# Fitting a minibinder to a thiol:disulfide interchange protein

The problem at this site was to cover exposed aromatic rings and a proline while also satisfying the charges and backbone groups around them. Polar groups give up water when buried, so they generally need a partner in return. The target was a thiol:disulfide interchange protein from Betaproteobacteria, and the binder was a 65-residue minibinder with two helices joined by a loop.

Target sequence: MLLAGVGLAALGGFVQGAGAAPVAGRNYTVLDPALPVESADKIEVLEFFWYGCPHCYNLQPYMEKWVKTLPADALLRRVPAIFNERWARDAATFYAFEALGVLEKVHRPFFDAIHRDRLKSDNKQAMHEWLRKQSIDPEKFDQAVASFGVQSKVRRAMQLTAGYRIDGTPSLAVQGRYRISADQASSQEDMLATASYLIELARKGAAQK

Starting binder: VTKEDLKKVMKMYMDAKREYRELTKNNPMETMSDAVKNRKEELSIRAIALRIKWNDLYEEWRDQQ

All structures and changes in binding described here were predicted by computation, and none was measured. Each design was compared with the baseline, meaning the best design up to that point.

## 1. Tyr58Gly

Tyr58Gly gave a large loss in predicted affinity. The tyrosine, on binder helix 2, had rested against target Pro54, and with glycine the binder could not be placed reliably. Losing the ring probably cost useful packing, though glycine may also have weakened the helix. The starting design remained the baseline.

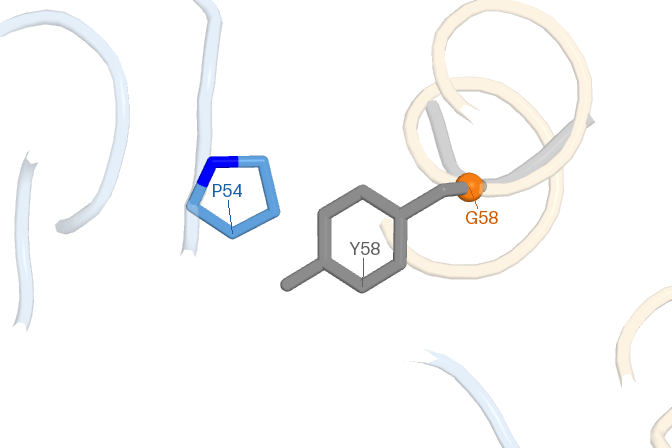
Tyr58Gly laid onto the earlier pose, with the old side chain in gray, the new residue in orange and target Pro54 in blue. In every panel, a dashed line is a polar contact in that particular model; the text goes by what most predictions agree on, which may be fewer bonds.

## 2. Ser44Phe

The outcome of Ser44Phe was a predicted gain in binding. The serine on helix 2 had only grazed target Asp167, whereas phenylalanine lay against both Arg165 and Asp167 in a target loop. Even charged residues offer carbon surface, and a broad ring plausibly covered what serine could not reach. This design became the baseline.

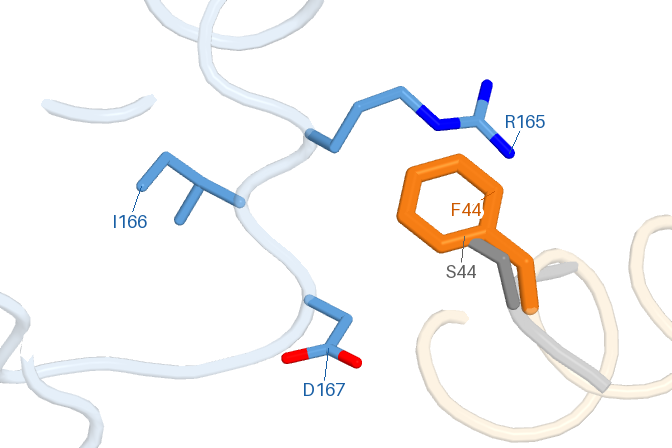
Ser44Phe beside target Arg165, Ile166 and Asp167.

## 3. Arg62Glu

With Arg62Glu, the binder ranked far below the baseline in predicted binding. Arg62, near the end of helix 2, sat close to the positive target residues Arg118 and Lys120, so an acid might have looked suitable. However, it also packed against Arg118 and made backbone hydrogen bonds with target Ile114 and Arg118. The variant had no dependable pose, suggesting that these contacts outweighed any repulsion. Arginine stayed.

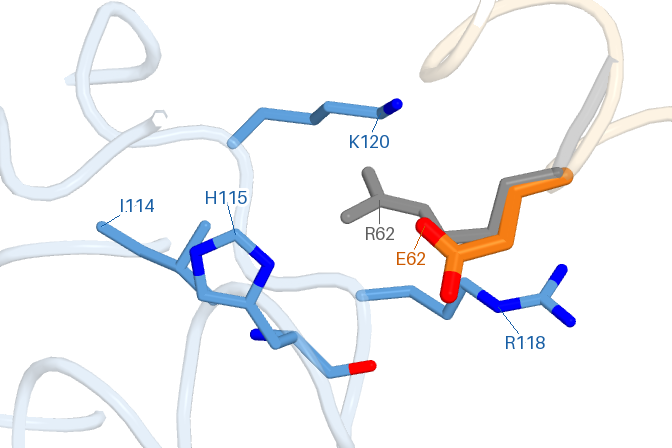
Arg62Glu laid onto the earlier pose, with target Ile114, His115, Arg118 and Lys120.

## 4. Glu41Met

When Glu41Met was made, modelled binding went down sharply. Glu41, on helix 2, had formed a salt bridge with target Arg165, and no convincing complex emerged without it. Methionine has comparable reach but no charge, so the lost ion pair was the likely cause. The edit was dropped.

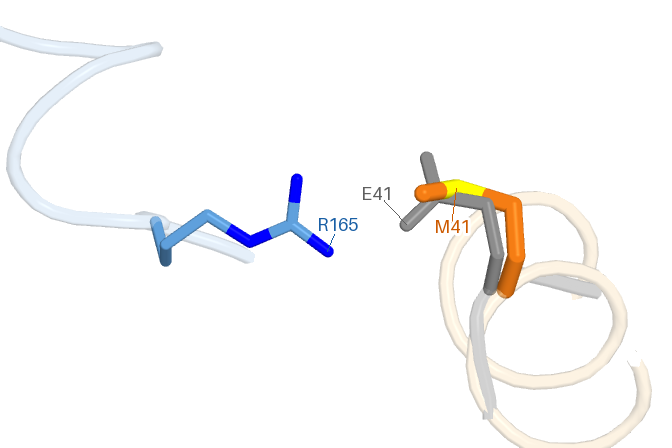
Glu41Met laid onto the earlier pose, with target Arg165.

## 5. Phe44Leu

Following Phe44Leu, the complex was predicted to be far less stable. The ring had covered target Arg165 and Asp167, while the leucine variant found no clear binding position. Hydrophobicity alone was apparently insufficient, perhaps because a branched side chain could not reproduce the flat face. Phe44 was kept.

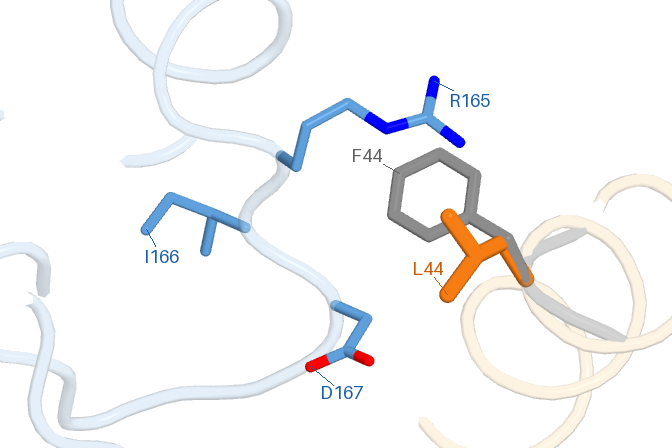
Phe44Leu laid onto the earlier pose, with target Arg165, Ile166 and Asp167.

## 6. Asn55Leu

Asn55Leu greatly diminished computed binding. Asn55, on helix 2, had nestled against target Trp50, and with leucine the binder's placement became uncertain. Leucine beside tryptophan would ordinarily seem reasonable, and no hydrogen bond to the target had been evident here, so the contacts did not explain the loss. The baseline stood.

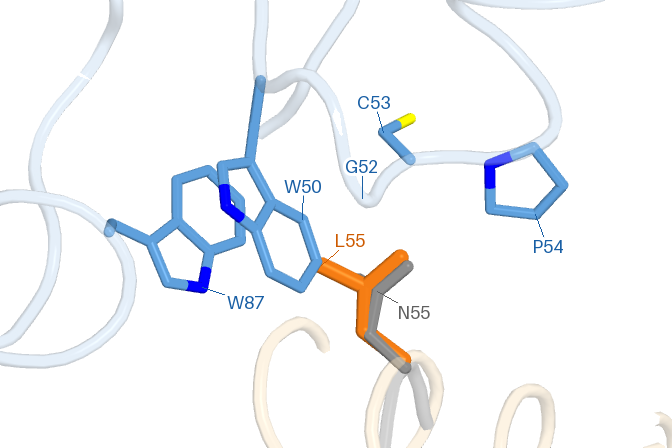
Asn55Leu laid onto the earlier pose, with target Trp50, Gly52, Cys53, Pro54 and Trp87.

## 7. Ile48Val

Ile48Val produced essentially no change in predicted affinity. Both side chains, on helix 2, packed against target Phe83 and Asp167. Valine is one carbon smaller but similarly branched, which seemed enough to preserve the fit. With nothing gained, Ile48 stayed.

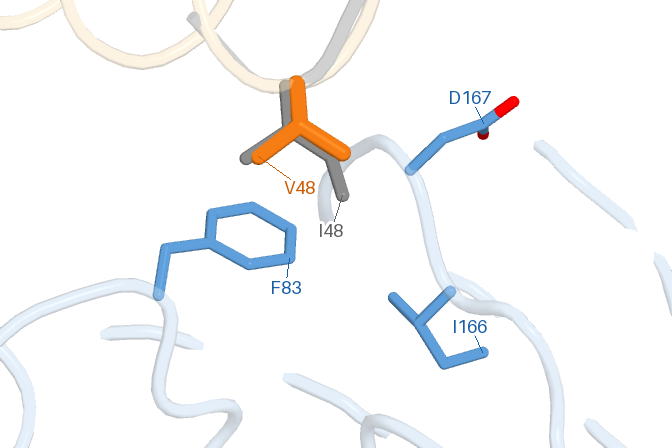
Ile48Val beside target Phe83, Ile166 and Asp167.

## 8. Phe44Ala

The result of Phe44Ala was a large predicted loss of binding. Alanine gave up the packing against target Arg165 and only brushed Asp167, much as serine had. Serine, leucine and alanine had now all ranked below phenylalanine, which pointed to a need for the ring's size or shape. The baseline kept Phe44.

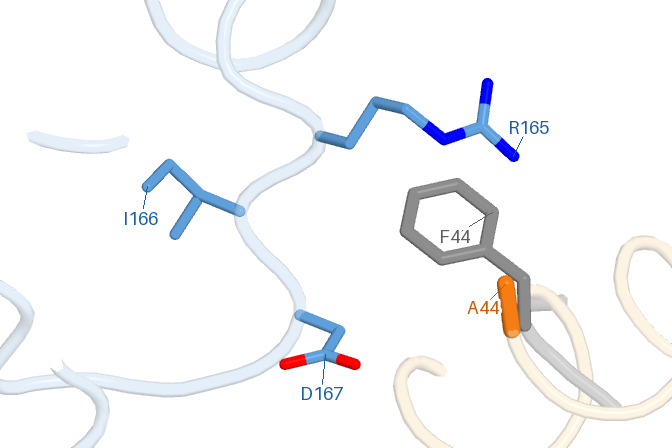
Phe44Ala beside target Arg165, Ile166 and Asp167.

## 9. Met14Tyr

With Met14Tyr, the binder ranked about level with the baseline in predicted binding. Methionine on helix 1 had leaned against target Asp183, and tyrosine did the same. Its ring and hydroxyl found no new partner, which may be why they added nothing. Met14 was retained.

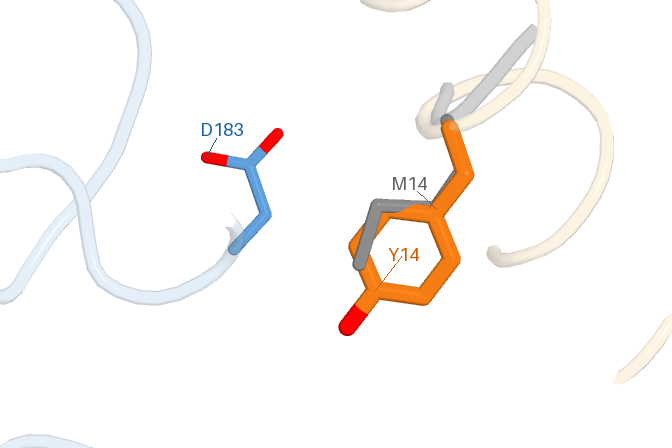
Met14Tyr beside target Asp183.

## 10. Trp54Tyr

When Trp54Tyr was introduced, predicted binding fell steeply. The tryptophan on helix 2 had covered target Pro54 and His55, and the tyrosine variant yielded no trustworthy pose. Although still aromatic, tyrosine probably could not span the same patch as the larger indole. The edit was not carried forward.

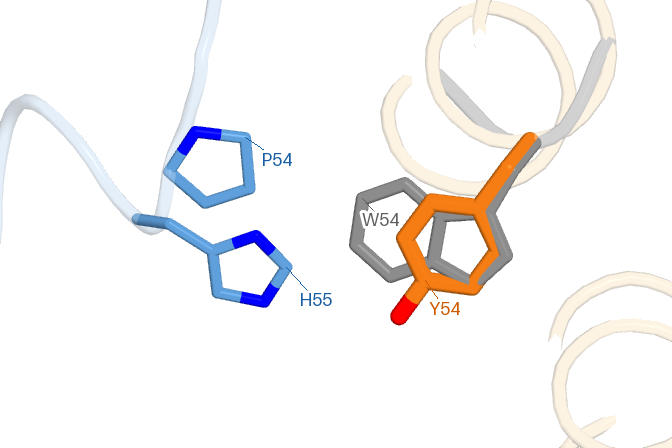
Binder edit Trp54Tyr laid onto the earlier pose, with target Pro54 and His55.

## 11. Lys17His

After Lys17His, the modelled complex was much less stable. Lys17, on helix 1, had packed against and formed salt bridges with target Asp167 and Asp183. The variant adopted a different pose, with histidine against target Pro36. Being shorter and mostly neutral, histidine presumably could not hold the acidic pair. Lysine stayed.

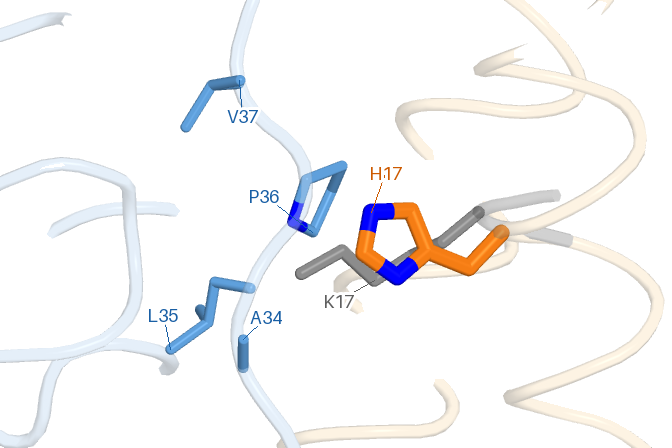
Lys17His with the old binder laid onto the new pose, beside target Ala34, Leu35, Pro36 and Val37.

## 12. Asp56Glu

Asp56Glu severely reduced predicted binding. Asp56, on helix 2, had formed a salt bridge with target Arg86, but glutamate kept no consistent contact and the pose shifted. Binder Arg51 lost its hydrogen bond to target His55, binder Trp54 lost its packing on that histidine, and binder Glu59 lost its salt bridge to target Lys120. Since the charge was unchanged, the extra length seemed responsible. Asp56 was kept.

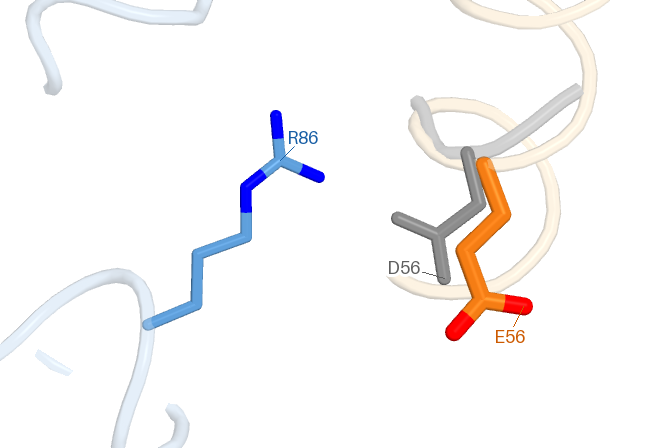
Asp56Glu beside target Arg86.

## 13. Met29Lys

Met29Lys gave a gain in predicted affinity. Met29, in the binder's loop, had touched target Asp32 in the starting model but had no lasting contact in the baseline. Lysine hydrogen-bonded to the backbone of Asp32. That bond may have secured the loop, and a charged side chain generally tolerates exposure better than methionine. Lys29 joined Phe44 in the new baseline.

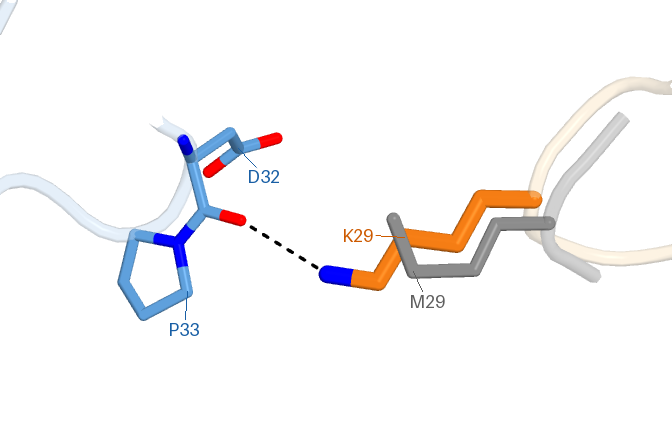
Met29Lys beside target Asp32 and Pro33.

## 14. Arg62Glu

The outcome of Arg62Glu, this time with Lys29 present, was again a large predicted loss of binding. Arginine had still been making backbone hydrogen bonds with target Ile114 and Arg118 and packing against the latter, while glutamate left the pose unresolved. The added loop contact apparently could not compensate, and the baseline was unchanged.

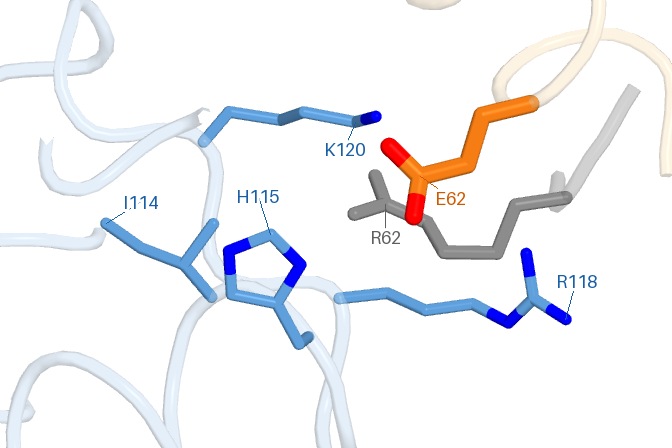
Arg62Glu with target Ile114, His115, Arg118 and Lys120.

## 15. Arg51His

With Arg51His, the binder ranked above the baseline in predicted binding. Arg51, on helix 2, had hydrogen-bonded to target His55 and the backbone of Thr169. Histidine gave up the His55 bond but bonded to both the backbone and side chain of Thr169, and packed against target Phe83, Trp87, Gly168 and Thr169. A compact polar ring plausibly suited this partly aromatic, partly polar spot better than a long charged chain. The edit was kept.

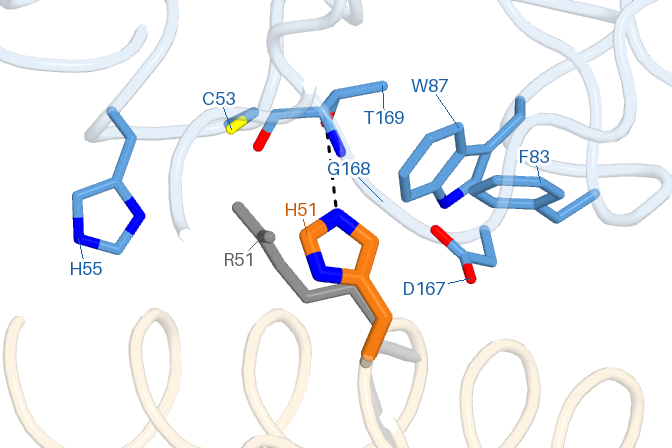
Arg51His among target Cys53, His55, Phe83, Trp87, Asp167, Gly168 and Thr169.

## The resulting binder

The best design overall carried Ser44Phe, Met29Lys and Arg51His. It ranked far above the start in predicted binding, and its interface was modelled with confidence.

Final binder: VTKEDLKKVMKMYMDAKREYRELTKNNPKETMSDAVKNRKEELFIRAIALHIKWNDLYEEWRDQQ

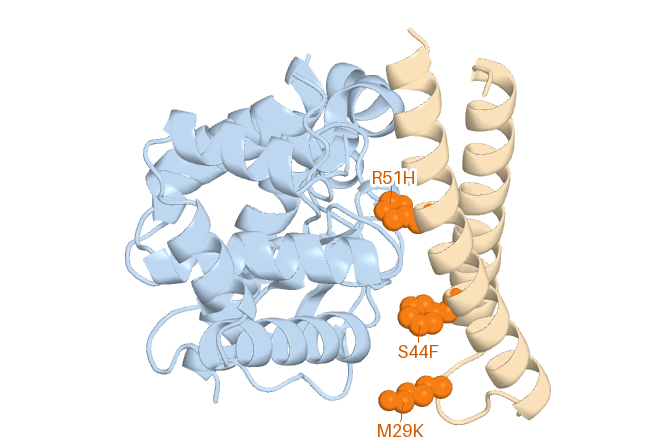
The whole final complex, with the target in pale blue, the binder in pale orange and the side chains that differ from the start as orange spheres.

## What this target wanted from a binder

The predictions favored rings along binder helix 2: Phe44 against target Arg165 and Asp167, His51 bonding to target Thr169, and Trp54 and Tyr58 around target Pro54. Binder positions 48 and 14 were more forgiving, accepting valine and tyrosine respectively without benefit.

They also favored charges with suitable reach. Binder Lys17 paired with target Asp167 and Asp183, binder Glu41 with target Arg165, and binder Asp56 with target Arg86. Binder Lys29 and Arg62 supplied long hydrogen-bond donors to the target's backbone. Binder Tyr13, Arg21, Ile52, Glu59 and Asp63 made contacts too, but their importance went untested.

On the binder, the predictions argued against removing or shrinking the rings at 44, 54 and 58, neutralizing 17 or 41, lengthening the acid at 56, and replacing Asn55 with leucine. They also argued against reversing the charge of Arg62 merely because its neighbors on the target were positive, since its hydrogen bonds and packing appeared to matter more.